User: What surface does this nanobody cover on its target, a DUF1036 domain-containing protein from Paraburkholderia?

Target: MTINQKVSTMTAVLMGVLLAPLPVWSQPCKLVEMKVTGQTARAKNVSIDLGEASPADPSSPVVYQGPPRIRVGSGATCTASSDVSLIEGKQWLARDKVYISTFSGSENVVFAVDARTCRTVWKSPVFEGESARYRNGALIMDKKRVRLDKACLPVR

Starting nanobody: EVQLVESGGGLVEAGGSLRLSCVASGLPSSVYSMAWFRQVPGQEREFVSHILLSGSWTYYADSVKGRFTISRDNAKNAMYLQMNELKPDDTAVYYCAALRGDLRGFLRASAYDFWGQGTQVTVSS

Backbone model:
């Protein structure tokens, strides 16, 4: 029995088995950066109205008042908590959650919000400096790296 | 030289109204927003309200939201604060301030480069 026959047999068996979809819980969480046009952030079938935007100016980032209003597909719009306000920096989609960067003065807070219910499911500690970034599978907040679990929530 | 001149302060009974004015002159082109702060002796300046020089994108501290209205008259280089339903806790010196650059600093007094002299508001019970 040659290696080529073994590989062909296993490939045929694996092809038949791999026609079944992989379970969602077996895949790592990845944040998808949302694209902002006007005051609307979008990724996949999720849209967020971030609230009134400040005018564009080269000397200042655009700031959105919030609270965000979130819609999934053709579903109803929900409104996040009023605490999810003063939005600046990046927004991400993570399966059924959106990650929203907020600030107050020099302080930042990131919120994870359920996209269908608009309920806050996680809130970062306060951190200073730059708004959050996502790099190499981790959320970066003031030099701290936070990995995400299979439910797209921070691992402790 | 940048000058911000407040006026319209005074003594008013609780539930009353006042309108503050701030006339600006000499603002550099890098200024694109202004704010009202207030201060009680022995305390730090507290944010009250903020507006872009365009007259849009207004923001209010929770303690004054629904009672105070900020506005601008661009032709006069003036900013106004209409204060309704005044409470004794609104008693303070009110300051006009102008912000250069990064809008992220608009809630913090330390970010503002230009300040007026202040106008006293006293709300009696």
């Amino acid at each position: 029995m040659t290696i080529n026959q073994k590989v062909s047999t296993m490939t045929a068996v694996l092809m038949g088995v791999l026609l079944a979809p992989l379970p969602v819980w077996s895949q790592p969480c990845k944040l998808v950066e949302m694209k902002v046009t006007g005051q609307t952030a979008r990724a996949k079938n999720v849209s967020i109205d971030l609230g009134e935007a400040s005018p564009a100016d080269p000397s200042s980032p655009v700031v959105y008042q919030g609270p965000p209003r979130i819609r999934v597909g053709s579903g109803a719009t929900c409104t996040a908590s009023s605490d999810v306000s003063l939005i600046e920096g990046k927004q991400w989609l993570a399966r059924d959650k959106v990650y929203i960067s907020t600030f107050s003065g020099s302080e930042n807070v990131v919120f994870a919000v359920d996209a269908r219910t608009c309920r806050t499911v996680w809130k970062s500690p306060v951190f200073e400096g730059e708004s959050a970034r996502y790099r190499n599978g981790a959320l970066i907040m003031d030099k701290k790296r936070v990995r995400l679990d299979k439910a797209c929530l921070p691992v402790r | 030289e940048v000058q911000l001149v407040e006026s319209g302060g005074g003594l008013v009974e609780a539930g009353g109204s006042l309108r503050l004015s701030c006339v600006a002159s000499g603002l550099p082109s890098s200024v694109y927003s202004m704010a009202w702060f207030r201060q009680v002796p022995g305390q730090e300046r507290e944010f009250v309200s903020h507006i872009l020089l365009s007259g849009s994108w207004t923001y209010y501290a929770d303690s004054v939201k629904g009672r105070f209205t900020i506005s601008r008259d661009n032709a006069k280089n003036a900013m106004y604060l209409q204060m309704n339903e005044l409470k004794p806790d609104d008693t303070a010196v009110y300051y006009c301030a102008a912000l250069r650059g990064d809008l992220r600093g608009f809630l913090r007094a330390s970010a503002y480069d230009f300040w007026g002299q202040g106008t006293q508001v006293t709300v009696s019970s």

Advisor: It covers mostly loops, including the target's stretch from Glu52 to Gln65 and the region around Leu86, plus strand residues such as Phe103 and Asn108. Numbering runs sequentially along each chain, without an antibody scheme. All structures and binding effects here are computed, not measured in a laboratory.

User: What happens with Arg104 to Glu, in the binder's CDR3?

Advisor: Predicted affinity falls. Arginine forms a salt bridge with the target's Glu88, hydrogen-bonds to its Asn108 and lies against its Pro61 and Phe103. The variant has no reliable pose, plausibly because glutamate brings a negative charge toward an acidic partner.

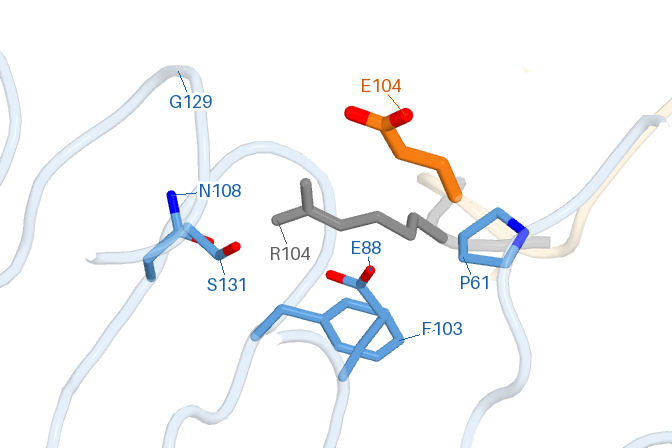
Arg104 to Glu overlaid on the earlier pose, with the old side chain gray, the new one orange and target residues, including Glu88 and Asn108, blue. Each close-up shows one of several predicted models, with close polar atoms joined by dashes; the text counts only contacts that most of the models share.

User: And Tyr59 to His, in CDR2?

Advisor: This lowers predicted affinity. Tyrosine rests against the target's Leu86, while the histidine variant cannot be placed with confidence. A smaller, more polar ring may cover leucine less well.

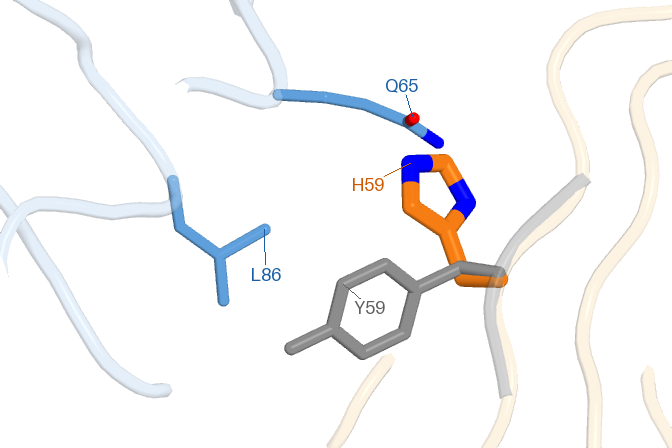
Tyr59 to His overlaid on the earlier pose, with the target's Gln65 and Leu86.

User: What about Arg104 to Tyr?

Advisor: Predicted affinity falls, and the binding arrangement becomes uncertain. Tyrosine offers bulk and a hydroxyl, but lacks the positive charge that pairs with the target's Glu88.

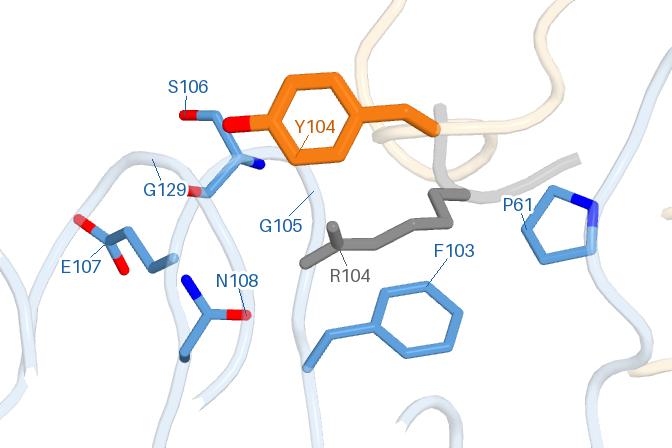
Arg104 to Tyr overlaid on the earlier pose, near the target's Pro61, Phe103 and Asn108.

User: How does Thr58 to Gln fare, in CDR2?

Advisor: Predicted affinity rises sharply, and this variant becomes the incumbent. Both residues hydrogen-bond through their backbone to the target's Gln65, so the contacts at this position do not explain the gain.

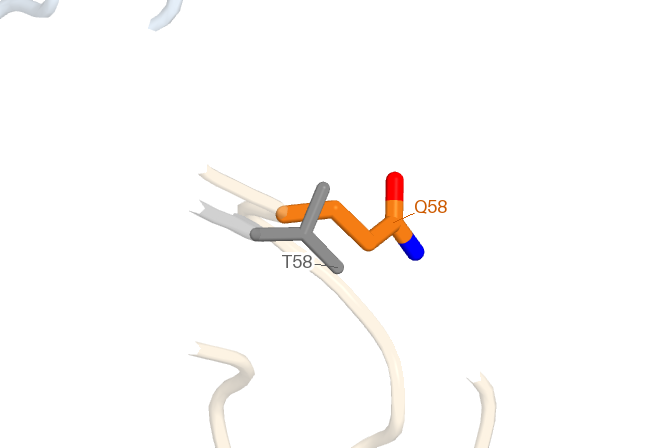
Thr58 to Gln, with no target residue close enough to draw.

User: With Gln58 in place, what does Arg104 to Phe do?

Advisor: It brings a large fall in predicted affinity. In the incumbent, arginine engages the target's Glu88 and Asn108, and also shares a backbone hydrogen bond with its Gly105. The variant finds no dependable pose. Phenylalanine could supply packing, but its ring has neither charge nor hydrogen-bond donors.

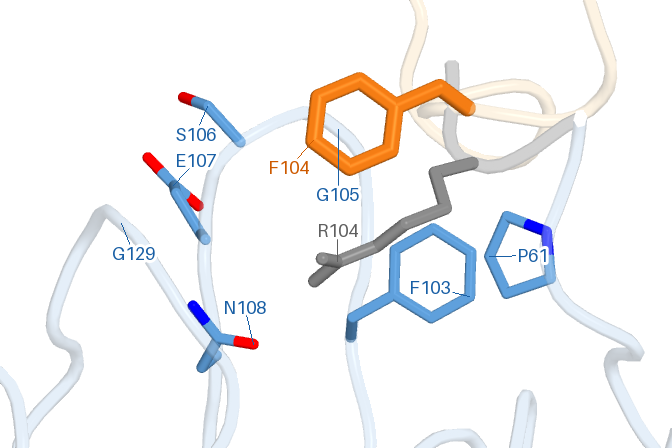
Arg104 to Phe beside the target's Pro61, Phe103 and Asn108.

User: And Arg104 to Gln?

Advisor: Predicted affinity falls steeply, with the pose unresolved. Glutamine can donate hydrogen bonds, but it is shorter and neutral, which suggests that polarity alone cannot replace arginine's pairing with the target's Glu88.

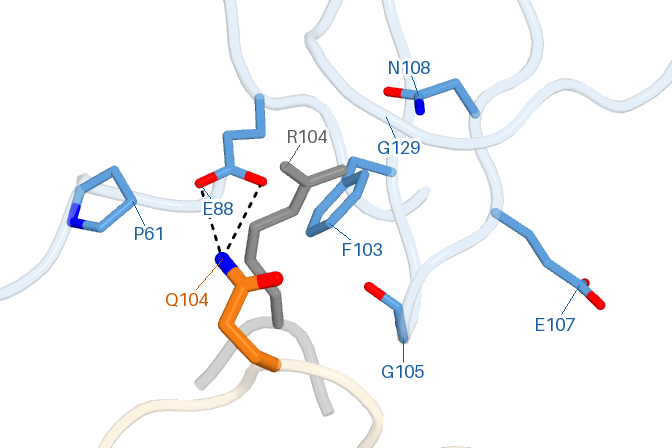
Arg104 to Gln near the target's Glu88, Gly105 and Asn108.

User: What comes of Ser110 to Glu, in CDR3?

Advisor: Predicted affinity rises, so Glu110 joins Gln58 in the incumbent. Neither serine nor glutamate makes a lasting contact with the target. An effect on the loop's shape or overall charge is possible, but the contacts give no explanation.

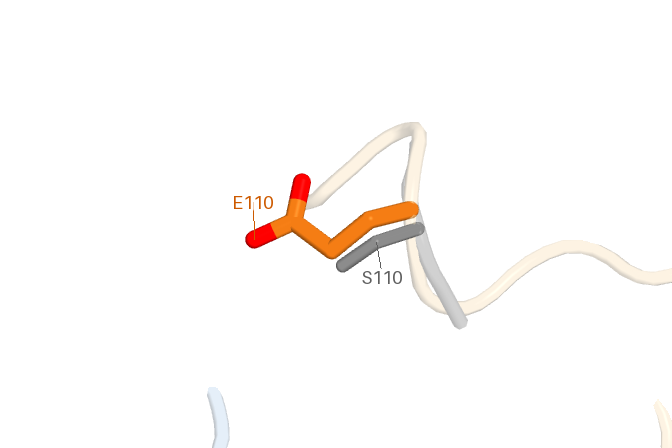
Ser110 to Glu, with no target residue near enough to show.

User: How about Leu107 to Val, also in CDR3?

Advisor: There is a large fall in predicted affinity. Leucine touches the target's Leu86, and valine touches both that residue and the target's Ser104. Elsewhere, the binder's Tyr32 gains a hydrogen bond to the target's Asp57, while the binder's Arg104 loses contact with the target's Pro61. The shorter, beta-branched valine may shift how the loop sits, and the new contacts evidently do not compensate.

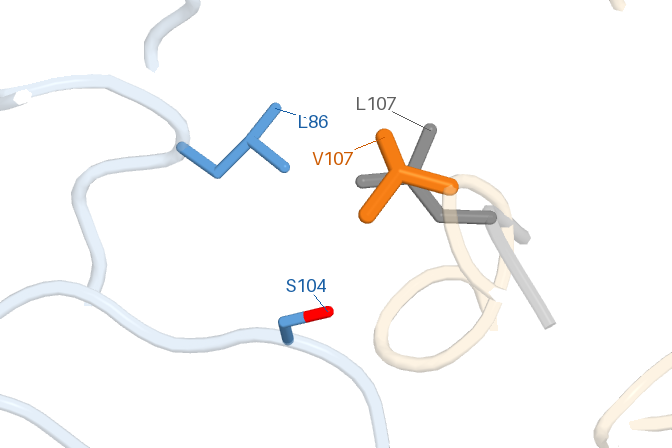
Leu107 to Val with the target's Leu86 and Ser104.

User: And Leu107 to Phe?

Advisor: Predicted affinity falls heavily. Leucine's fit against the target's Leu86 gives way to an uncertain pose. Since both smaller and larger hydrophobic side chains do poorly, shape probably matters here.

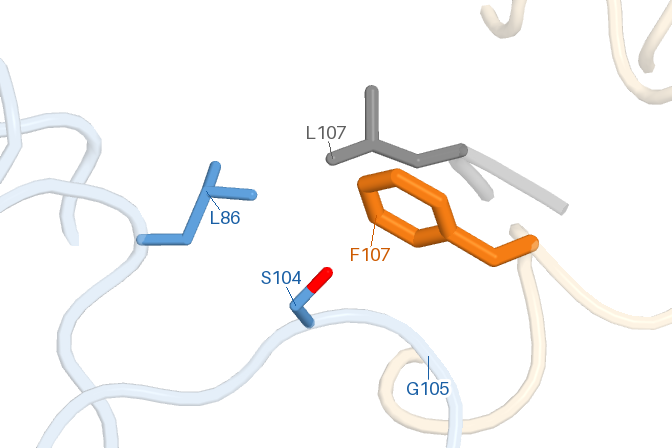
Leu107 to Phe with the target's Leu86, Ser104 and Gly105.

User: What does Tyr59 to Asp do?

Advisor: It sends predicted affinity far down. The incumbent's tyrosine lies against the target's Gln65 and Leu86, whereas the variant has no trustworthy placement. Together with histidine, aspartate suggests that this spot needs a broad, largely nonpolar surface.

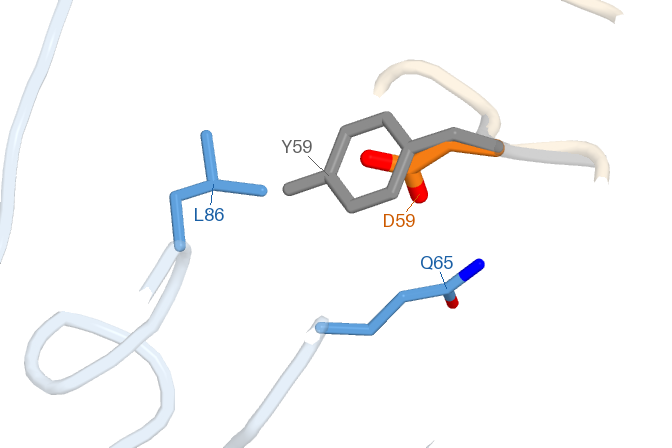
Tyr59 to Asp overlaid on the earlier pose, with the target's Gln65 and Leu86.

User: What about Arg104 to Gly?

Advisor: Predicted affinity falls a long way, and no clear pose emerges. Glycine removes the side chain that reaches the target's Glu88 and Asn108 and covers its Pro61 and Phe103. It may also loosen the loop.

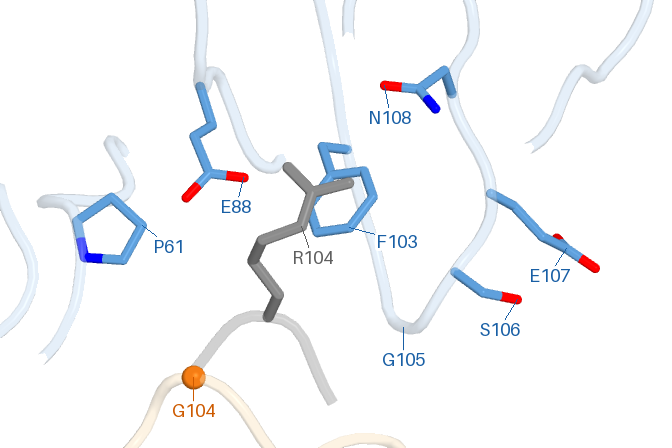
Arg104 to Gly near the target's Pro61, Glu88, Phe103 and Asn108.

User: How does Phe106 to Leu fare, in CDR3?

Advisor: Predicted affinity rises substantially, and the incumbent now carries Leu106 as well. Phenylalanine touches the target's Leu86 and Phe103, while leucine keeps only the former. Elsewhere, the binder's Trp57 gains packing and a hydrogen bond to the backbone of the target's Ala53, and the binder's framework Asp62 gains a hydrogen bond to the target's Ser82. The smaller side chain may let the rest of the nanobody settle better.

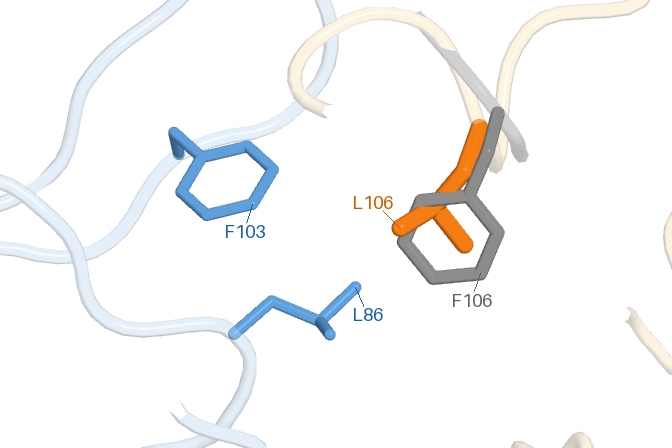
Phe106 to Leu with the target's Leu86 and Phe103.

User: On this background, what does Arg104 to Tyr do?

Advisor: The fall in predicted affinity is large. Tyrosine lies against the target's Pro61, Glu88 and Phe103 and keeps the backbone-to-backbone bond with its Gly105. However, the salt bridge disappears, along with arginine's further bonding to that glycine and to the target's Asn108.

Neighbors change too. The binder's Asp102 now touches the target's Ser60, the binder's Leu103 stops packing there, and the binder's Arg108 loses packing and hydrogen bonding with the target's Ser104. Filling the space appears insufficient without arginine's charge and donors.

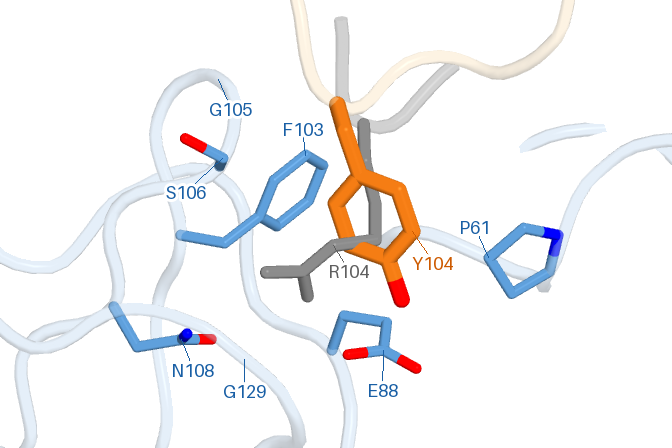
Arg104 to Tyr among the target's Pro61, Glu88, Phe103 and Gly105.

User: And Leu106 to Gly?

Advisor: Predicted affinity falls sharply. Leucine covers the target's Leu86, and without that side chain the pose is in doubt. Going smaller than phenylalanine seems to help only while some hydrophobic bulk remains.

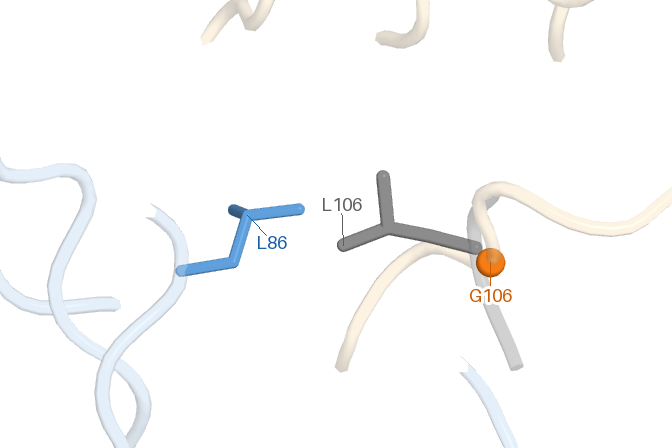
Leu106 to Gly overlaid on the earlier pose, with the target's Leu86.

User: What happens with Leu103 to Ala, in CDR3?

Advisor: Predicted affinity falls greatly. The binder's leucine nestles against the target's Ser60 and Val63, and its backbone hydrogen-bonds to that serine. The variant cannot be positioned reliably. Alanine could still make the backbone bond, so lost side-chain packing is the likelier cause.

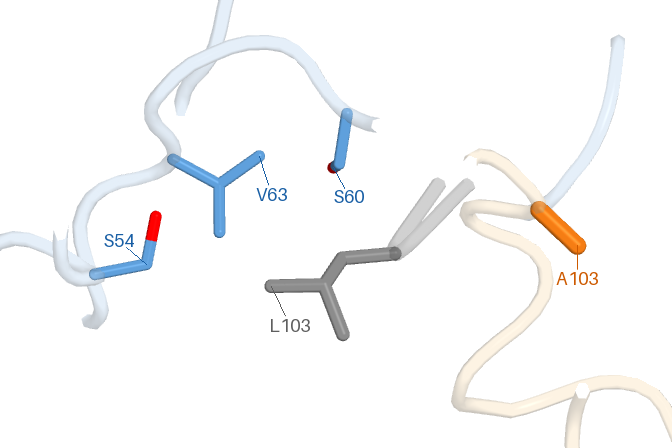
Leu103 to Ala overlaid on the earlier pose, with the target's Ser54, Ser60 and Val63.

User: Which design comes out best?

Advisor: The incumbent combining Thr58 to Gln, Ser110 to Glu and Phe106 to Leu. Its predicted affinity is far above the start, and its interface is modelled with confidence.

Final nanobody: EVQLVESGGGLVEAGGSLRLSCVASGLPSSVYSMAWFRQVPGQEREFVSHILLSGSWQYYADSVKGRFTISRDNAKNAMYLQMNELKPDDTAVYYCAALRGDLRGLLRAEAYDFWGQGTQVTVSS

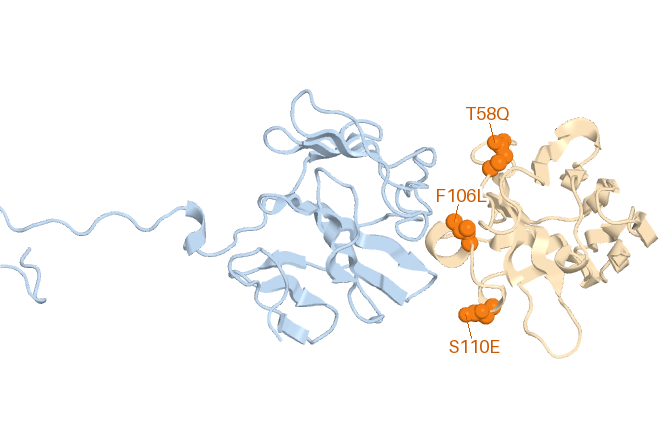
The whole final complex, with the target pale blue, the binder pale orange and side chains that differ from the start as orange spheres.

User: What does this target want from a binder?

Advisor: The predictions favor arginine at binder position 104, where a long, positive side chain reaches the target's Glu88 and Asn108. They also favor nonpolar coverage of the target's Leu86 by the binder's Tyr59, Leu106 and Leu107, and a leucine at binder position 103 against the target's Ser60 and Val63. The binder's Gln58 and Glu110 are preferred for reasons the contacts leave open.

The binder's Trp57 spreads over the target's Glu52 to Ser54, Val63 and Gln65, and the binder's Arg108 forms a salt bridge with the target's Glu107, though no mutation tests either.

In the binder, the predictions argue against neutral or acidic replacements at 104, smaller polar residues at 59, alanine at 103, glycine or the bulkier phenylalanine at 106, and valine or phenylalanine at 107.